User: What surface does this minibinder cover on its target, an ABM domain-containing protein?

Target: MFDLIVIVRVPESDEIPAVADALARMRPLCLAEDGCVAWEAYQSQDDPGRFVLVERWASRAHWEAHDSGDAIQKIYVPELLPRIEREVHPSSPVSSAQ

Starting binder: GARERRRRAFLDRLVRDLAAEAARRYGLSPEQGARAEEILRDVYERQYARHIFARLDRLAPGEVDGLHAELVAALPQPQFKRLRRRIRRLRQ

Predicted complex (target, then binder):
């Protein structure tokens, strides 16, 4: 299992709706990919330019294959990346920590 | 290895040609163009390289110029306005 938290910031407030729309369109494409167990995007209620992505992949290799997929190449790269700043955090659930 | 050299060569060419296009678009001096190249290199290495290389690694040699042209043509598009603003400010 490969869990990923991505913090997204949108510096230009007029681009927030385009980012939200692009993330919404990515979700069904990501969930259809081999090894995608969960993929969710949340917009902060306190800071509308901040989004948090919560992703779960069956393995790191599945997540790496995602880089060449349609969600990344047709939406994320051409539409989101120019509009955002991001932090990518491979993570583990705290409740499963021993 | 050969993959890493191909990746570096592609990224270096891309950044130089993006900077040249920006310099023509905004009438930048040679010194301003060099600063534009530094900005573009930082942005593309940090934000784009991993995803560009995922595509590049799968392309035949004859397909590489198409990807390059696509990426250079993207800079004038609306989603790049923040990056273009940083570069345009070099004239001031």
């Amino acid at each position: 299992m490969f869990d990923l938290i991505v913090i997204v910031r949108v510096p230009e407030s007029d681009e927030i709706p385009a980012v939200a729309d692009a993330l919404a369109r990515m979700r069904p494409l990501c969930l259809a990919e081999d090894g995608c167990v969960a993929w969710e995007a949340y917009q902060s209620q306190d800071d509308p330019g901040r989004f948090v992505l919560v992703e779960r992949w069956a393995s790191r290799a599945h997540w790496e294959a995602h880089d060449s997929g349609d969600a990344i190449q047709k939406i994320y790269v051409p539409e989101l990346l120019p509009r955002i700043e991001r932090e990518v955090h491979p993570s583990s659930p705290v409740s499963s920590a021993q | 290895g050969a993959r890493e050299r191909r990746r570096r060569a592609f990224l270096d060419r891309l950044v130089r040609d993006l900077a040249a296009e920006a310099a023509r678009r905004y009438g930048l001096s040679p010194e301003q163009g060099a600063r534009a190249e530094e900005i573009l290199r930082d942005v593309y290495e940090r934000q784009y390289a991993r995803h560009i290389f995922a595509r590049l690694d799968r392309l035949a040699p004859g397909e590489v110029d198409g990807l390059h042209a696509e990426l250079v043509a993207a800079l004038p598009q609306p989603q790049f306005k923040r990056l273009r603003r940083r570069i345009r400010r070099l004239r001031q």

Advisor: It covers a mostly helical face with a hydrophobic patch formed by target I72, Y76, V77, L81 and P82. Around it lie target W63, D67, S68 and Q73, a strand carrying E85 and R86, and the acidic E12, D14 and E15. The binder meets this face with helix 2, helix 4 and a loop. All structures and binding outcomes here come from computational prediction, not measurement.

User: What does Y48L do in the first round?

Advisor: It scores far below the starting design, which remains the template, the best design so far. Binder Y48, in helix 2, rests against target L81. With leucine, the binder cannot be placed reliably, so there are no new contacts to compare.

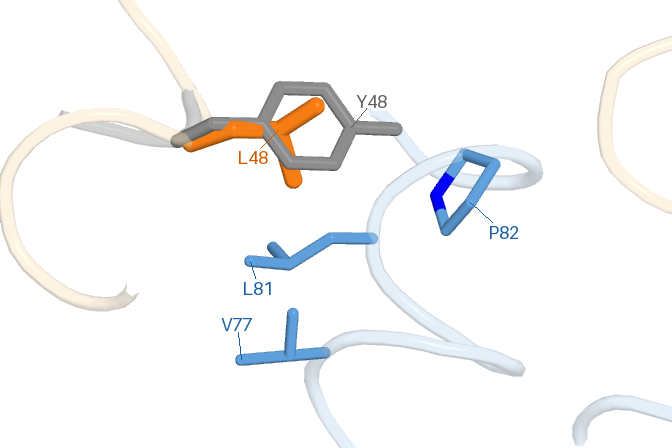
Binder mutation Y48L with target V77, L81 and P82, showing the old side chain in gray, the new one in orange and target residues in blue. Only one of the repeated predictions is pictured each time, with dashes for its possible hydrogen bonds; only those that persist from model to model count as bonds in the text.

User: What about Q47M?

Advisor: The modelled interaction gets stronger, and Q47M enters the template. In helix 2, glutamine hydrogen-bonds to the backbone of target I84. Methionine gives that up and lies against target I84 and R86, keeping the backbone hydrogen bond to R86. Nonpolar contact seems to suit this spot better than the amide's bond.

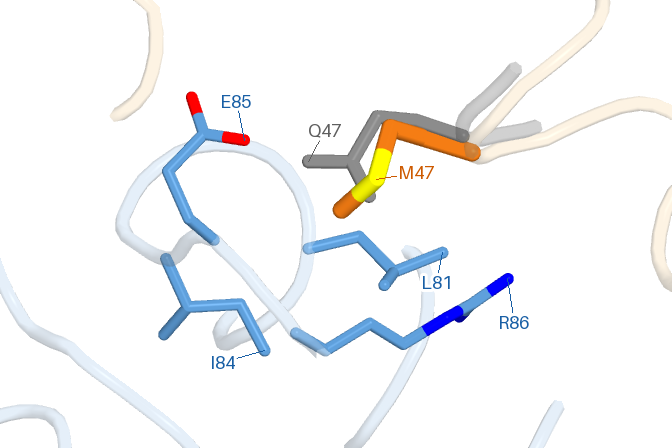
Binder mutation Q47M with target L81, I84, E85 and R86.

User: How does R55N fare?

Advisor: It scores far below the template and is dropped. Binder R55, in helix 2, leans on target Q73, which the shorter asparagine hardly reaches. Binder M47 also loses its contact and backbone hydrogen bond with target R86, so arginine's reach may help seat the whole helix.

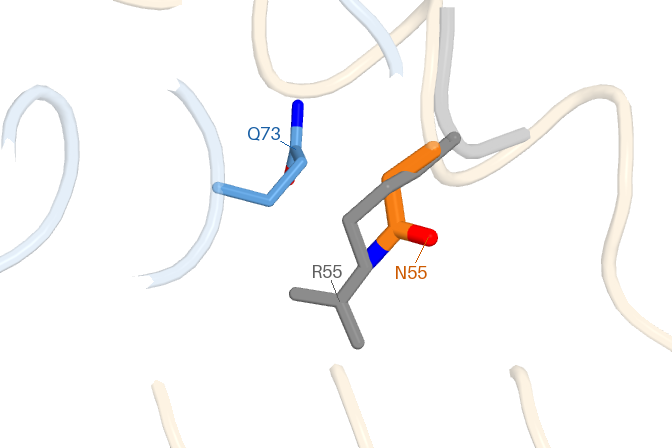
Binder mutation R55N beside target Q73.

User: And Q79P, in the binder's loop?

Advisor: The modelled interaction gets weaker, so glutamine stays. Both residues contact target P82 and R83, but only glutamine hydrogen-bonds to the backbone of target P78. Proline has no donor to offer, which may account for the cost in this template.

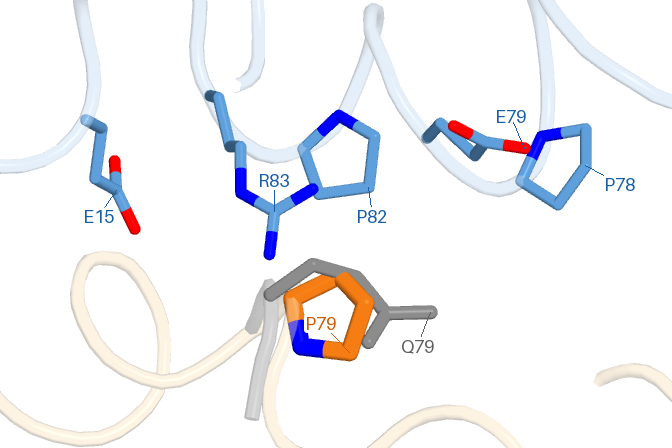
Binder mutation Q79P with target E15, P78, E79, P82 and R83.

User: What does Y48L do now that the binder carries M47?

Advisor: It scores far below the template and is discarded. Here tyrosine touches target V77 and L81, whereas leucine reaches only L81, and binder R50 no longer rests against target D67. Hydrophobicity alone seems insufficient without the breadth of a ring.

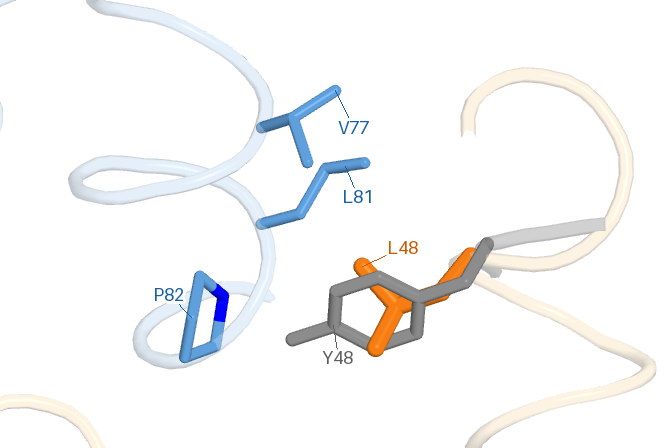
Binder mutation Y48L near target V77, L81 and P82.

User: What happens with Q79R?

Advisor: The modelled interaction gets much weaker, and the template is unchanged. Arginine keeps the hydrogen bond to the target P78 backbone and the contact with target P82, but lies against P78 instead of target R83. One possibility is that its positive charge is unwelcome near that target arginine.

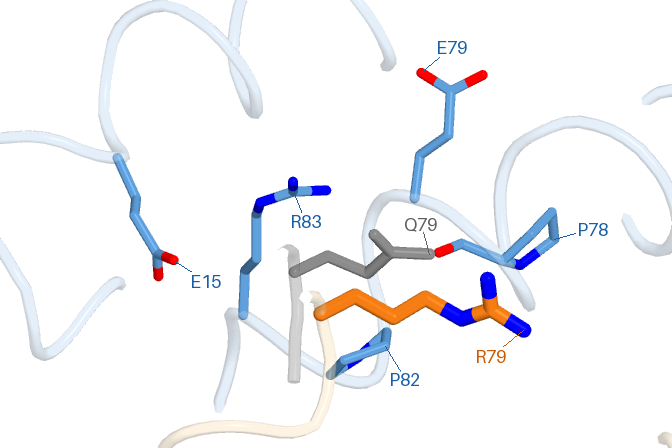
Binder mutation Q79R with target E15, P78, E79, P82 and R83.

User: How about Y48S?

Advisor: This mutation scores far below the template, so tyrosine stays. Serine loses target V77 and only grazes target L81. Binder M47 picks up contact with L81, but that apparently cannot make up for a small polar residue facing a hydrophobic patch.

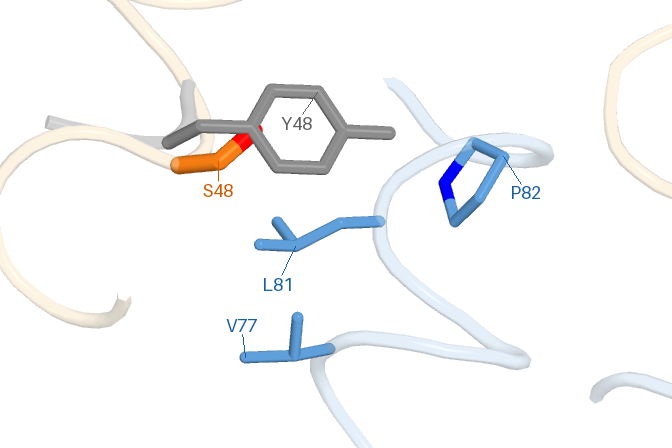
Binder mutation Y48S beside target V77, L81 and P82.

User: What comes of H51Y?

Advisor: It scores above the template and is carried forward alongside Q47M. In helix 2, histidine hydrogen-bonds to target D67 and R86 and contacts target I72, Y76 and V77. Tyrosine gives up those bonds, keeps the nonpolar contacts and also presses against target D67 and L81. Its backbone hydrogen bond to target Q73 persists, while the one from binder M47 to target R86 disappears. Filling the hydrophobic patch with a larger ring probably outweighs the lost bonds.

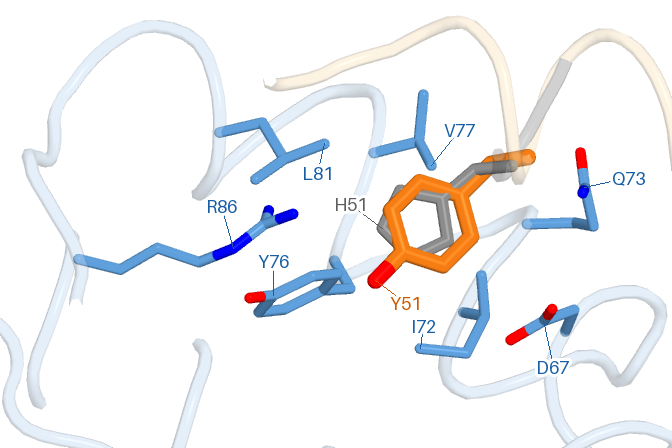
Binder mutation H51Y among target D67, I72, Q73, Y76, V77, L81 and R86.

User: And A54N?

Advisor: The modelled interaction weakens, and alanine is kept. Either residue at this helix 2 position touches target D67 and S68, but the neighbours shift. Binder Y48 loses target V77, binder R50 stops resting on target D67, and binder Y51 loses its backbone bond to target Q73. The extra bulk may nudge the helix out of place.

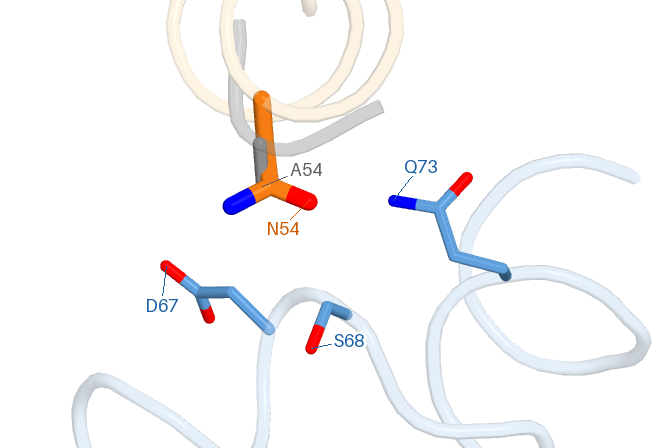
Binder mutation A54N with target D67, S68 and Q73.

User: What does the round with Y48F show?

Advisor: It scores about level with the template, which keeps tyrosine. Phenylalanine preserves the contacts with target V77 and L81 and adds target P82. Taken with leucine and serine, this suggests that the aromatic ring matters and the hydroxyl is dispensable.

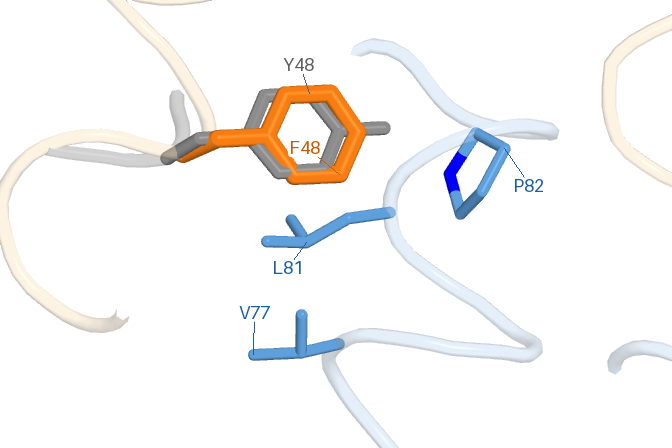
Binder mutation Y48F near target V77, L81 and P82.

User: How does Q79P fare on the current template?

Advisor: The modelled interaction is essentially unchanged, and the mutation is not adopted. Proline again keeps target P82 and R83 but loses the bond to target P78. Binder K81 gains a salt bridge with target E15 and loses touch with target E12, while binder R58 leaves target S68. The new bridge may offset the losses, so proline's cost seems to depend on the surrounding design.

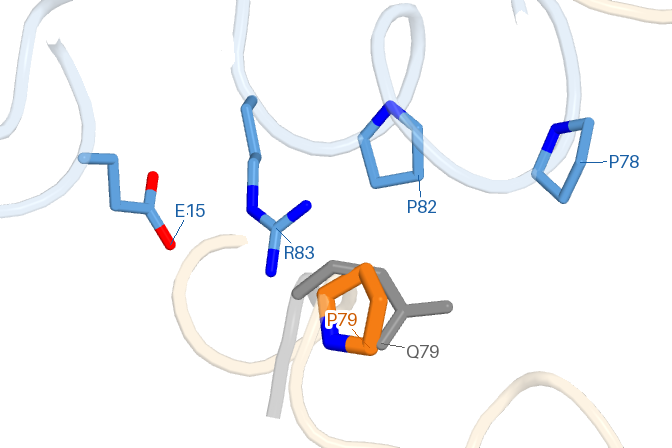
Binder mutation Q79P with target E15, P78, P82 and R83.

User: What about K81R, in the binder's helix 4?

Advisor: It scores about the same, so lysine stays. Lysine forms a salt bridge with target D14 and touches target E12 and E15, while arginine forms salt bridges across that whole acidic cluster. The added pairings bring no predicted gain, perhaps because water competes for charges at a protein's surface.

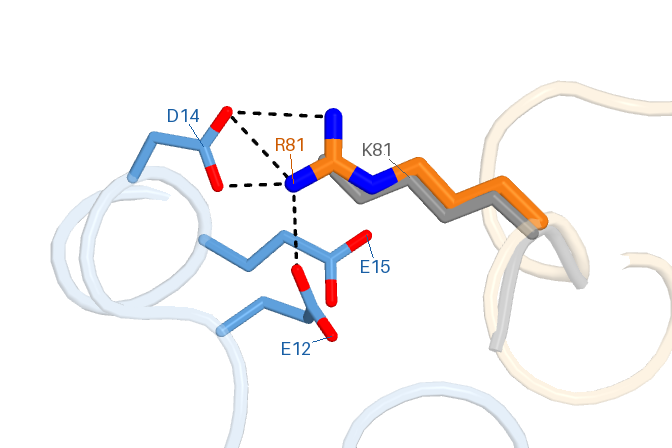
Binder mutation K81R beside target E12, D14 and E15.

User: What does R50A do?

Advisor: It scores far below the template and is set aside. Binder R50, in helix 2, lies against target W63 and D67 and forms a salt bridge with D67. With alanine, the prediction settles on no dependable arrangement. Both length and charge plausibly matter, but this mutation removes them together and cannot separate them.

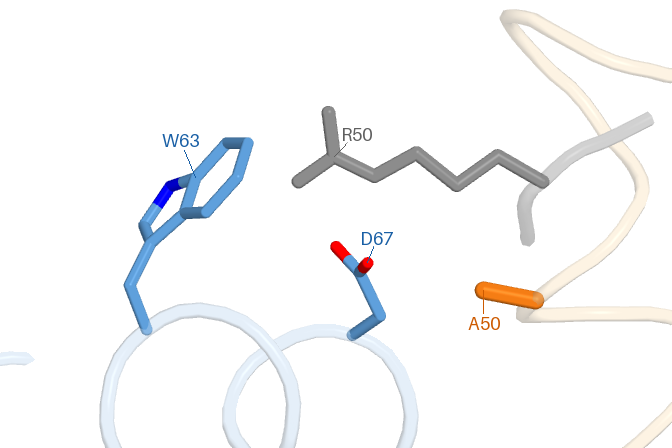
Binder mutation R50A with target W63 and D67.

User: And Q79R on the current template?

Advisor: The modelled interaction gets weaker, so glutamine remains. Arginine again keeps the bond to the target P78 backbone and the contact with target P82, while trading target R83 for P78. Binder K81 also loses touch with target E12 and E15. Preserving the hydrogen bond is apparently not enough.

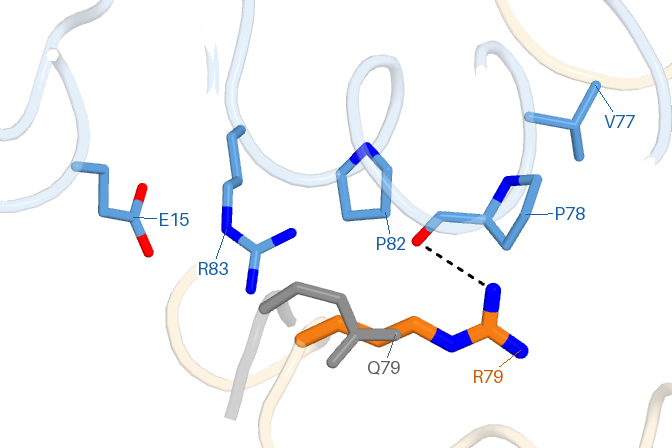
Binder mutation Q79R near target E15, V77, P78, P82 and R83.

User: How does F80L turn out?

Advisor: It scores below the template and is not kept. In the binder's loop, F80 sits against target P82, whereas leucine finds no lasting partner. Binder P76 and P78 now meet target P82, and binder P78 also meets target R83. Meanwhile, binder Q79 loses its hydrogen bond, and binder R50 and R58 stop resting on target D67 and S68, respectively. Aromatic rings pair well with proline, and this pairing may hold the loop in position.

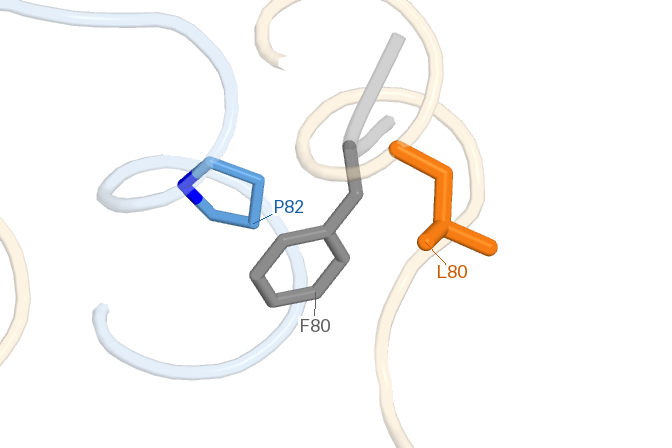
Binder mutation F80L beside target P82.

User: What happens with Y51Q?

Advisor: The modelled interaction weakens, and the template keeps tyrosine. Glutamine hydrogen-bonds to target D67 and retains target I72, V77 and the backbone bond to Q73, but loses target Y76 and L81. Elsewhere, binder R46 gains bonds to target E85 and R86, binder M47 regains target I84, and binder K81 loses target E12. As with histidine, polar bonding seems a poor substitute for fuller hydrophobic coverage.

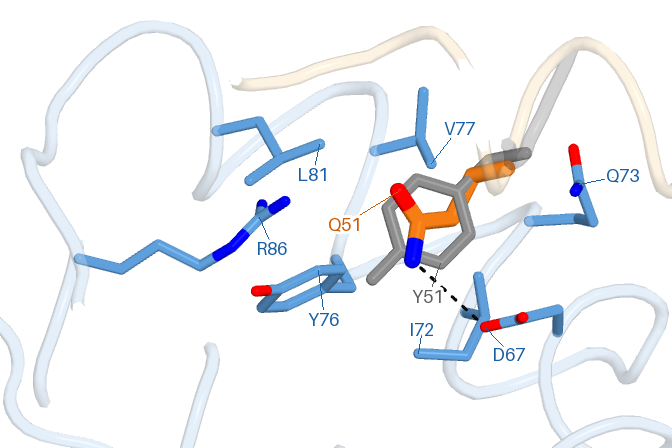
Binder mutation Y51Q among target D67, I72, Q73, Y76, V77, L81 and R86.

User: How about R58Q?

Advisor: It scores roughly even with the template, which stays as it is. Binder R58, in helix 2, rests on target S68, while glutamine only brushes it. That contact appears to contribute little.

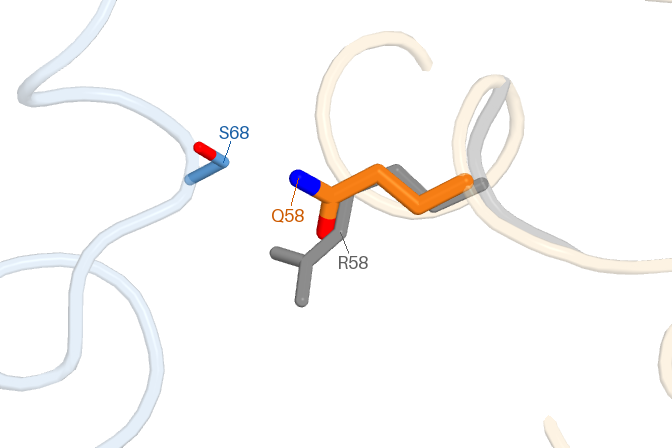
Binder mutation R58Q beside target S68.

User: What does Y51P do?

Advisor: The modelled interaction gets much weaker, and the mutation is dropped. Proline keeps target I72, V77 and the backbone bond to Q73, but loses target D67, Y76 and L81. Binder R46 gains a backbone bond to target R86 and binder M47 reaches target L81, yet binder R58 and K81 lose target S68 and E15, respectively. Binder R50 also approaches the like-charged target R60. Proline probably both underfills the patch and distorts helix 2.

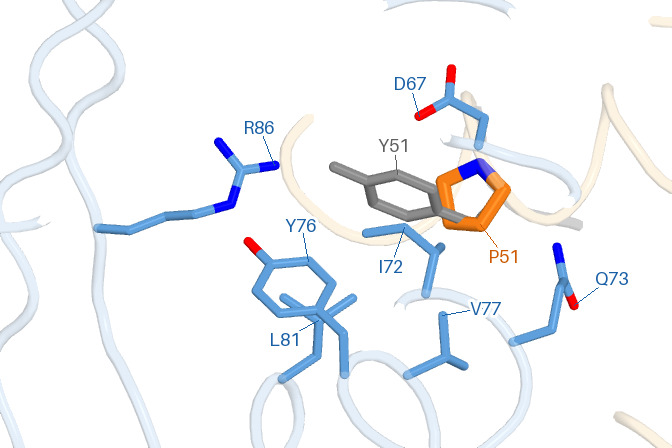
Binder mutation Y51P among target D67, I72, Q73, Y76, V77, L81 and R86.

User: Which design is best overall?

Advisor: The binder carrying Q47M/H51Y, which scores far above the starting design and has a confidently predicted interface.

Final binder: GARERRRRAFLDRLVRDLAAEAARRYGLSPEQGARAEEILRDVYERMYARYIFARLDRLAPGEVDGLHAELVAALPQPQFKRLRRRIRRLRQ

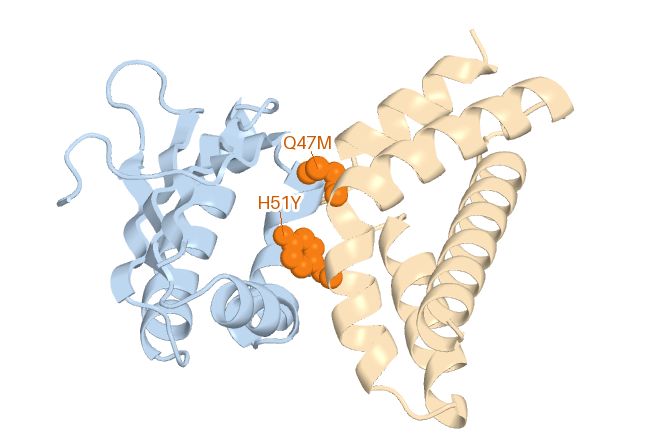
The whole final complex, with the target in pale blue, the binder in pale orange and the side chains changed by Q47M/H51Y as orange spheres.

User: What does this target want from a binder?

Advisor: The predictions favor aromatic rings on helix 2 over the hydrophobic patch: tyrosine at binder position 51, spanning target I72, Y76, V77 and L81, and tyrosine or phenylalanine at binder position 48. They also prefer methionine to glutamine at binder position 47, beside target R86. Around that core, they favor long arginines at binder position 50, against target W63 and D67, and at binder position 55, against target Q73, with a small alanine at binder position 54.

In the loop, they favor binder F80 against target P82, and binder Q79 is the most dependable residue tried at its position. There is more freedom at binder position 81, where lysine and arginine suit the acidic cluster about equally, and at binder position 58, which accepts glutamine.

The predictions argue against changing the binder by replacing the rings at 48, 51 or 80 with non-aromatic residues, shortening 50 or 55, putting the bulkier asparagine at 54, or placing arginine at 79. Proline is especially costly at binder position 51, and hydrogen bonds gained there do not appear to repay lost hydrophobic contact.